The target is a bacterial DM2 domain-containing protein: MANSALNQKLTPSRKLADVLGSSDPVSRAEAVKGLWDYVKKQDLQNPENRREILADDKLRPLFGKDKISMFEVGGIINSNLEGSKKSSGKKAA

The starting design is an 83-residue minibinder: SEEEEEEEEAERAYRATKFAMENFLIYLESGDDEDDPEELFEIANELRIRLRAVAEKLEDPKKIRRLRRLYRRILRAIARKMQ

Predicted complex (target, then binder):
């Protein structure tokens, strides 16, 4: 049987794994669900505009800024689910 | 070229809109949210506007049908939360 791109499990980046609570490979849908579970548990939606997710200390490195629109989640997840991710990601410090 | 850049932009907008709709479906399926249904429909409407913008640029009816199918799923998910 052919593997589906929708079911493909990929290794999360360290930033994403911290949010998900696991470094185990996940699909894109599982990563999105895990992010939303975290956001809702921490109550990080802007009450005046619930499209916006406000970054806490864990989300700030993942988002790269203080807030994002929920419409940006897909791009952020895709950038943090790559099977060829290298371990040398500590250039910014 | 200008034609390649416009085609790439349309494909990027399609993928961004598709991902946003899929993400919102997952958000709606979380189950314990206190969101006001009016706010959920406002978010859905913003996605519908993005769908229309993609439909004006992209000439691939299969991709547009996929977005319309996702949008209908979103509306059903919101309606389900109201019941």

The site on the target is mostly helical, with nonpolar side chains (Val32, Trp36, Met70, Phe71) alongside positively charged ones (Arg28, Lys33, Lys40, Arg50, Arg51). The binder meets it with its first two helices and the loop between them. All structures and outcomes here come from computation, not measurement. Each round makes substitutions in the current lead, the best binder so far, and is judged against it.

Round 1 puts valine in place of Ile26 and arginine in place of Tyr27, both in helix 1. The modelled interface deteriorates sharply. Ile26 lay against the target's Ala29, Val32 and Lys33, and Tyr27 against its Trp36, Lys40 and Gln45. No reliable binding arrangement emerges, perhaps because arginine brings positive charge toward that lysine.

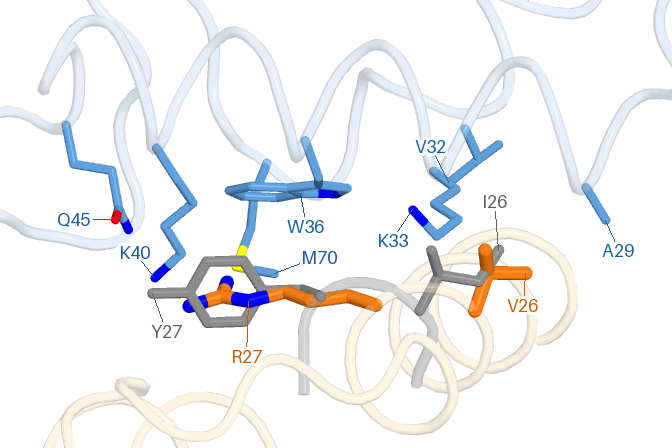
Arginine at 27 and valine at 26 near target Val32, Trp36 and Lys40, with old side chains gray, new ones orange and target residues blue. Dashes in these pictures mark polar contacts in a single prediction; the text counts only contacts that most of the models share.

Round 2 tries tryptophan in place of Ile26 and glutamine in place of Ile43, and the predicted effect is strongly negative. Ile43, in helix 2, rested on the target's Arg51, Met70 and Phe71. The variant cannot be placed with confidence, so crowding at 26 and lost hydrophobic packing at 43 are only guesses.

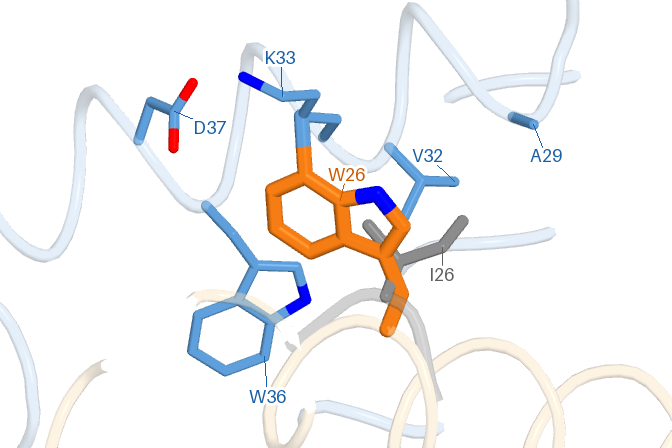
Tryptophan at 26 near target Ala29, Val32 and Lys33.

With tryptophan in place of Tyr27 and methionine in place of Leu47, the modelled interface deteriorates in round 3. Methionine keeps leucine's contact with target Phe71. The larger ring at 27 meets the target's Trp36 and Met70 but gives up its Lys40 and the hydrogen bond to its Gln45, the likelier cost.

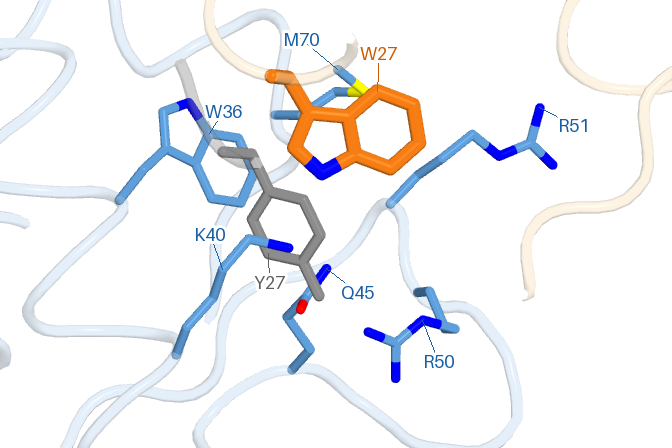
Tryptophan at 27 near target Trp36, Gln45 and Met70.

Round 4 combines leucine in place of Phe19, phenylalanine in place of Tyr27, aspartate in place of Ser30 and valine in place of Ile43. The predicted effect is negative. Valine keeps the same partners, but Leu19 only grazes target Asn78. Removing the hydroxyls at 27 and 30 also removes hydrogen bonds to target Gln45 and Lys40, so several losses could contribute.

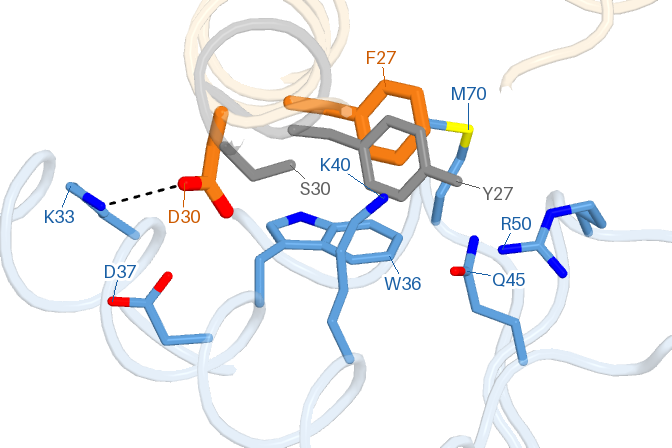
Phenylalanine at 27 and aspartate at 30 near target Lys33, Trp36 and Lys40.

Round 5 brings aspartate in place of Lys18 and phenylalanine in place of Glu39. The modelled interface improves greatly, and both substitutions enter the current lead. Position 18 has no lasting contact either way. In helix 2, Glu39 hardly reached target Arg50, whereas phenylalanine lies against both that arginine and target Arg51. Aromatic rings pack well on arginine, which may outweigh the loss of binder Glu46's salt bridge to Arg51, though neither substitution is tested alone.

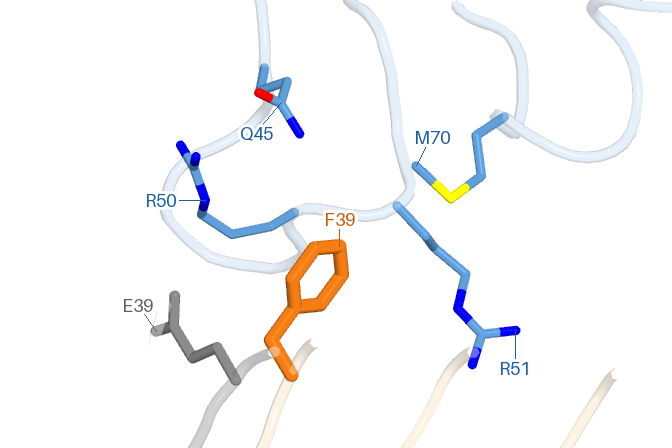
Phenylalanine at 39 near target Arg50 and Arg51.

In round 6, methionine in place of Ser30 and serine in place of Glu42 have a positive predicted effect, and both are carried forward. Serine at 30 only brushed the target's Trp36 and Asp37, while the longer methionine settles against both. Ser42 trades a salt bridge with target Arg51 for a hydrogen bond, and binder Asp32 gains salt bridges to the target's Lys40 and Arg50. Packing and charge pairing may both help.

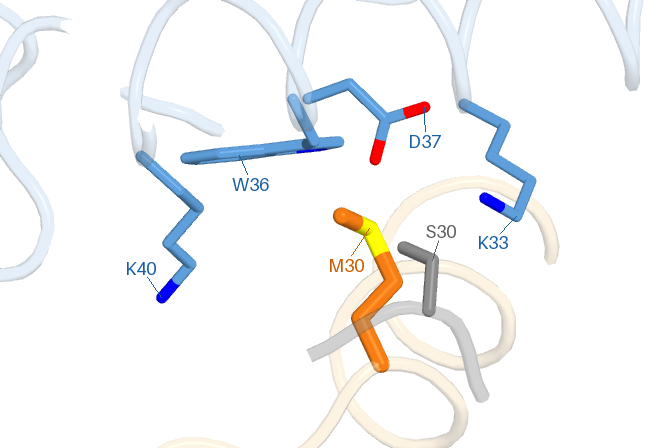
Methionine at 30 near target Trp36 and Asp37.

Round 7 puts lysine in place of Phe19, glutamine in place of Glu34, methionine in place of the binder's Arg50 and tyrosine in place of Lys63. The modelled interface deteriorates. Phe19 spanned the target's Arg28, Gly74 and Asn78, but lysine retains only the glycine, possibly repelled by the arginine. The salt bridge from 34 to target Arg50 disappears, as do binder Asn23's hydrogen bonds.

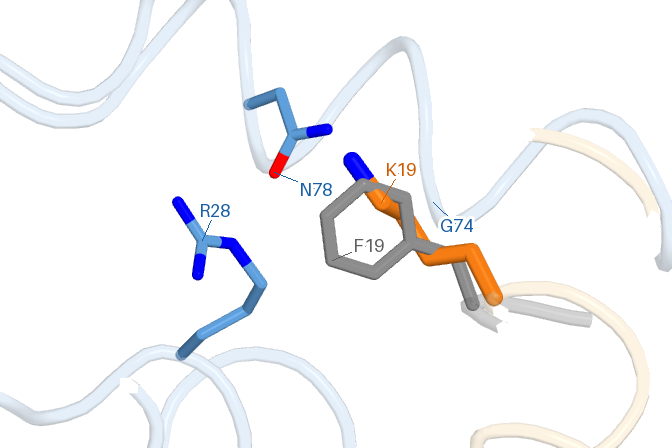
Lysine at 19 near target Arg28, Gly74 and Asn78.

Leucine in place of Ile26 and tryptophan in place of Asp35 give round 8 a strongly negative predicted effect. Leucine, branched differently, loses target Lys33. In the binder's loop, Asp35 paired with target Arg50, while tryptophan finds no steady partner. Binder Asp36 picks up that arginine, apparently without making up the difference.

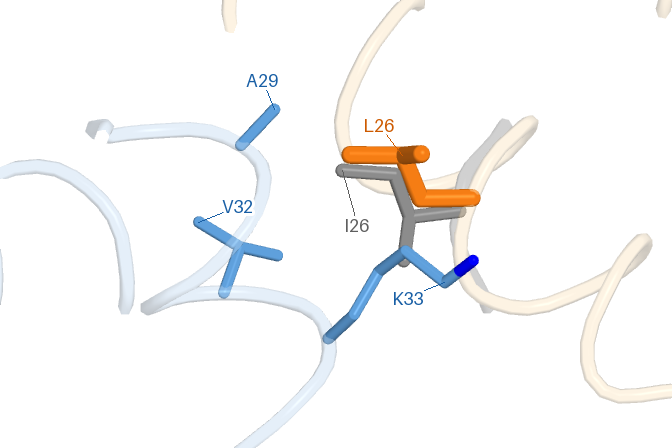
Leucine at 26 near target Ala29, Val32 and Lys33.

Round 9 tests alanine in place of Glu9 and lysine in place of Glu59. The modelled interface is essentially unchanged, and the current lead stays. Neither position engages the target before or after, which probably explains the indifference.

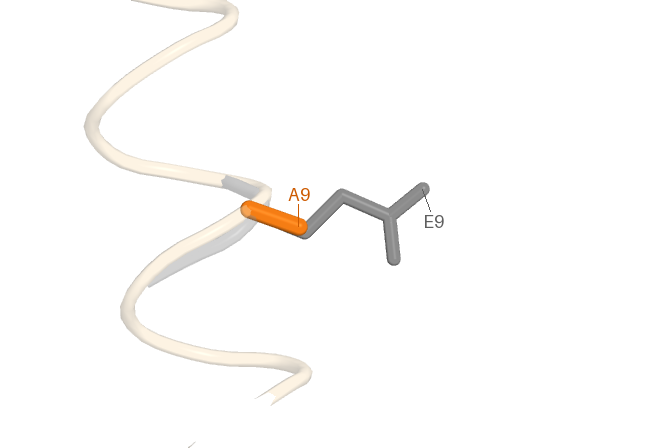
Alanine at 9, with the old binder overlaid on the new pose and no target residue close enough to draw.

Round 10 introduces tyrosine in place of Met30, tryptophan in place of Asp35, leucine in place of Ile43 and phenylalanine in place of Arg66. The modelled interface deteriorates badly. The binder shifts, and although Leu43 keeps its neighbours, Tyr30 merely skims target Lys33. Losing methionine's packing and the salt bridges from binder positions 32 and 35 to target Arg50 could both matter.

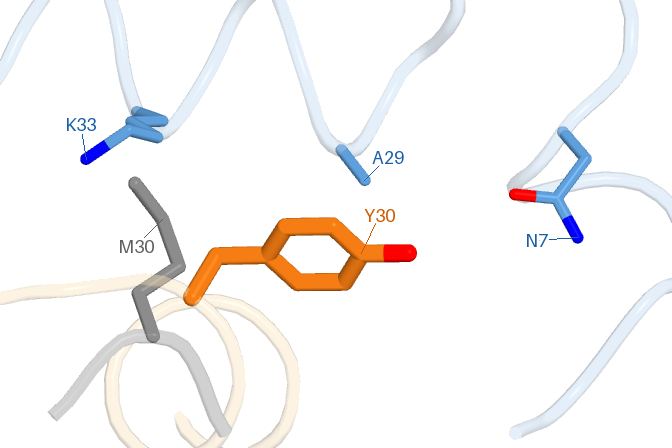
Tyrosine at 30 near target Ala29 and Lys33, with the old binder overlaid on the new pose.

For round 11, with tryptophan in place of Phe24 and valine in place of Leu47, the predicted effect is large and negative. Tryptophan makes fuller contact with target Met70, but the shorter valine no longer reaches target Phe71, and binder Ile43 loses target Arg51. Helix 2's packing seems to be worth more than the added contact.

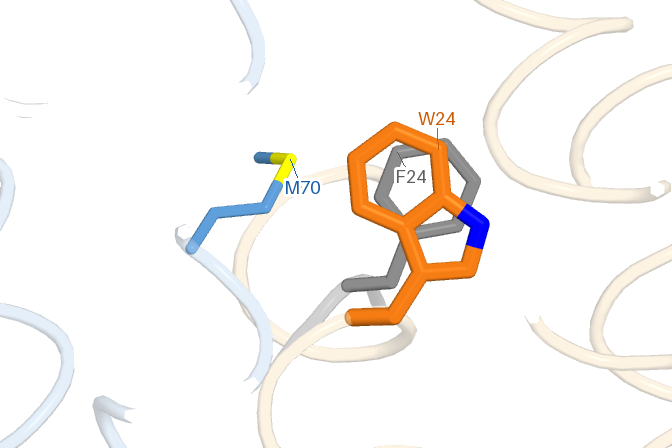
Tryptophan at 24 near target Met70.

Round 12 uses glutamate in place of Tyr27 and serine in place of Asp35, and the modelled interface deteriorates steeply. Glutamate forms a salt bridge with target Lys40 but abandons target Gln45 and Met70, while neutral serine cannot keep the bridge to target Arg50. A matching charge at 27 does not appear to cover these losses.

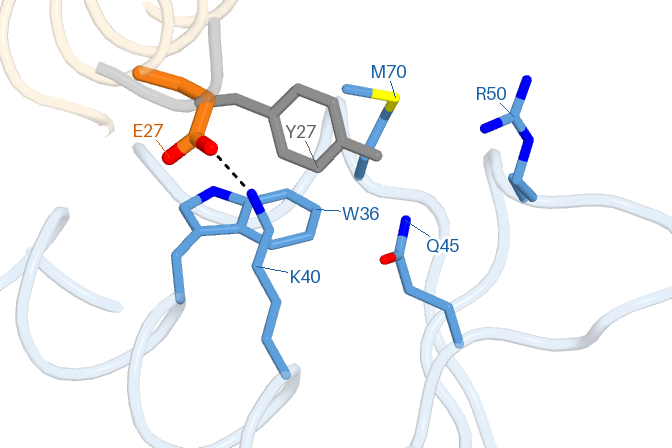
Glutamate at 27 near target Trp36, Lys40 and Gln45.

Round 13 sets aspartate in place of Glu34, phenylalanine in place of Asp35, tyrosine in place of Glu46 and leucine in place of Arg66. The predicted effect is heavily negative. Tyrosine rests on target Phe71 as glutamate did. The likelier trouble is that both loop positions lose their salt bridges to target Arg50, and binder Tyr27 parts from target Gln45.

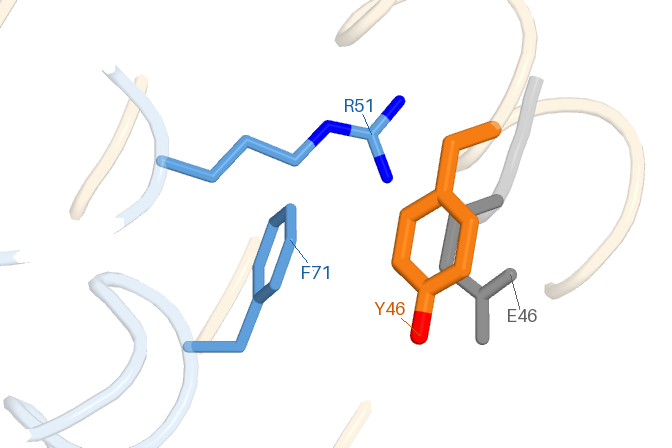
Tyrosine at 46 near target Arg51 and Phe71.

Round 14 has leucine in place of both Glu22 and Asn23, serine in place of Asp32 and valine in place of Leu47. The modelled interface deteriorates severely, leaving no trustworthy structure to inspect. Asn23 hydrogen-bonded to the target's Trp36 and the backbone of its Met70, which leucine's side chain cannot do. Removing Asp32's charge or shortening Leu47 may also contribute.

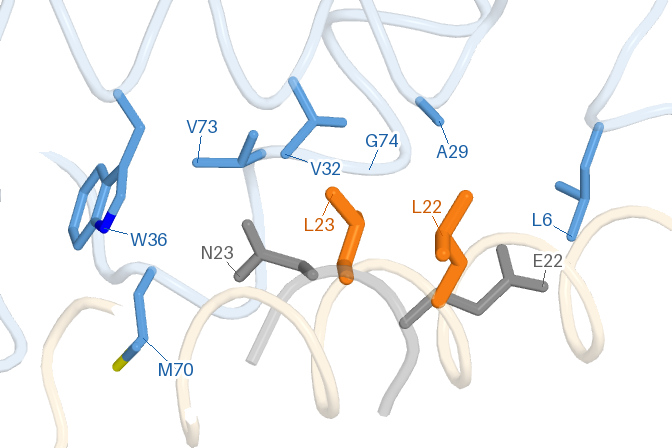
Leucines at 22 and 23 near target Leu6, Trp36 and Met70.

Tryptophan in place of Glu34 and valine in place of the binder's Arg50 make up round 15, with a strongly negative predicted effect. The loop loses a salt bridge to the target's own Arg50, and valine falls short of target Phe71, where the long arginine side chain lay. Either loss could be responsible.

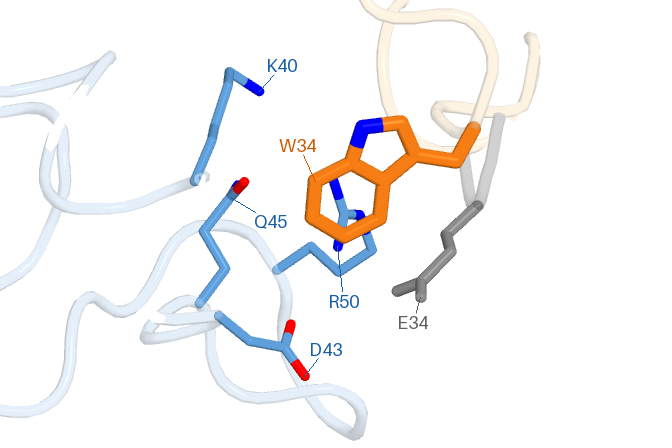
Tryptophan at 34 near target Lys40 and Arg50.

Round 16 puts phenylalanine in place of Glu11 and glutamine in place of Asp35. The modelled interface deteriorates. Position 11 stays out of contact, so suspicion falls on 35, where the salt bridge to target Arg50 vanishes. Glutamine is polar but neutral, suggesting that the charge itself matters.

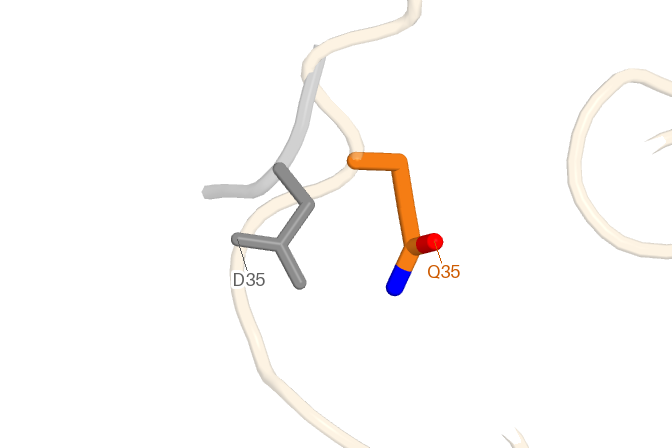
Glutamine at 35, with the old binder overlaid on the new pose and no target residue close enough to draw.

Round 17 changes helix 1, with leucine in place of both Arg15 and Phe19, methionine in place of Asp18 and valine in place of Ile26. The modelled interface improves, and all four join the current lead. Leu19 and Val26 keep their predecessors' partners, while Leu15 and Met18 lightly touch the target's Asn78 and Arg28, respectively. Binder Glu22 gains a salt bridge to that arginine and binder Ala20 meets target Phe71, perhaps offsetting binder Arg66's approach to the like-charged Arg28. No single substitution can take the credit, but Leu19 and Val26 now look less likely to explain the earlier setbacks.

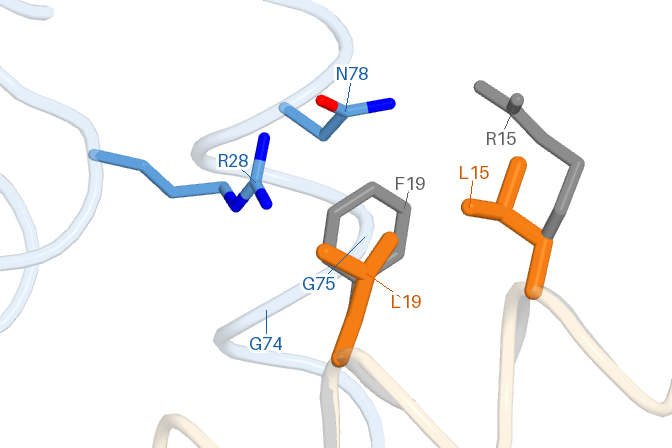
Leucines at 15 and 19 near target Arg28, Gly74 and Asn78, with the old binder overlaid on the new pose.

Round 18 tries valine in place of both Met18 and Tyr27, glutamine in place of Glu22 and glutamate in place of Met30. The predicted effect is sharply negative, and no dependable complex results. Plausibly, the substitutions strip packing from target Trp36, put an acid beside target Asp37 and remove the charge that paired with target Arg28.

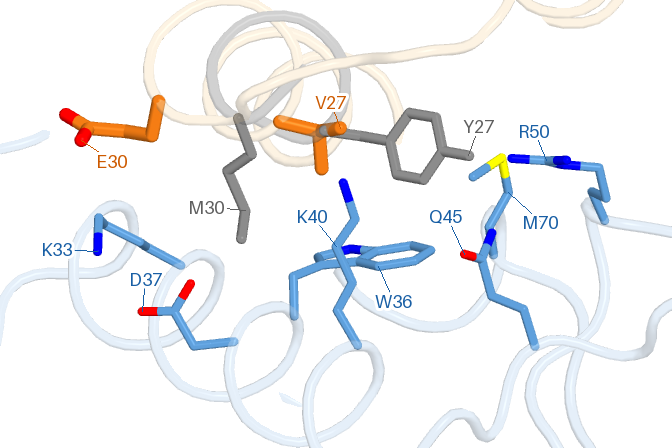
Valine at 27 and glutamate at 30 near target Trp36, Asp37 and Lys40.

The best design overall comes from round 17. It carries Leu15, Met18, Leu19, Val26, Met30, Phe39 and Ser42, and its confidently modelled interface is greatly improved over the start: SEEEEEEEEAERAYLATMLAMENFLVYLEMGDDEDDPEFLFSIANELRIRLRAVAEKLEDPKKIRRLRRLYRRILRAIARKMQ

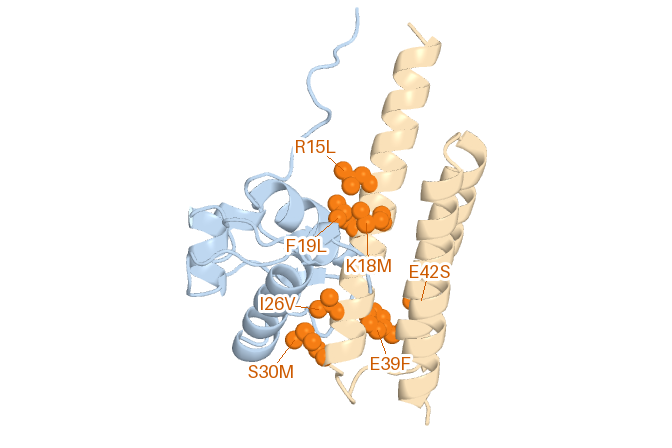
The whole final complex, with the target pale blue, the binder pale orange and side chains that differ from the start as orange spheres.

Against this target, the predictions favor a first helix that combines nonpolar packing with specific hydrogen bonds. That means leucine or phenylalanine at 19, valine or isoleucine at 26, and Asn23, Tyr27 and Met30 gathered around target Trp36. On helix 2, they favor an aromatic ring at 39 against the target's Arg50 and Arg51, with the binder's Ile43, Leu47 and Arg50 reaching target Phe71. Between the helices, they favor acids at 32, 34 and especially 35, facing the target's positive charges.

The changes to avoid, though all were tested in combination, are replacing Tyr27, neutralizing the loop, shortening the side chains at 47 and 50, and putting a positive charge at 19.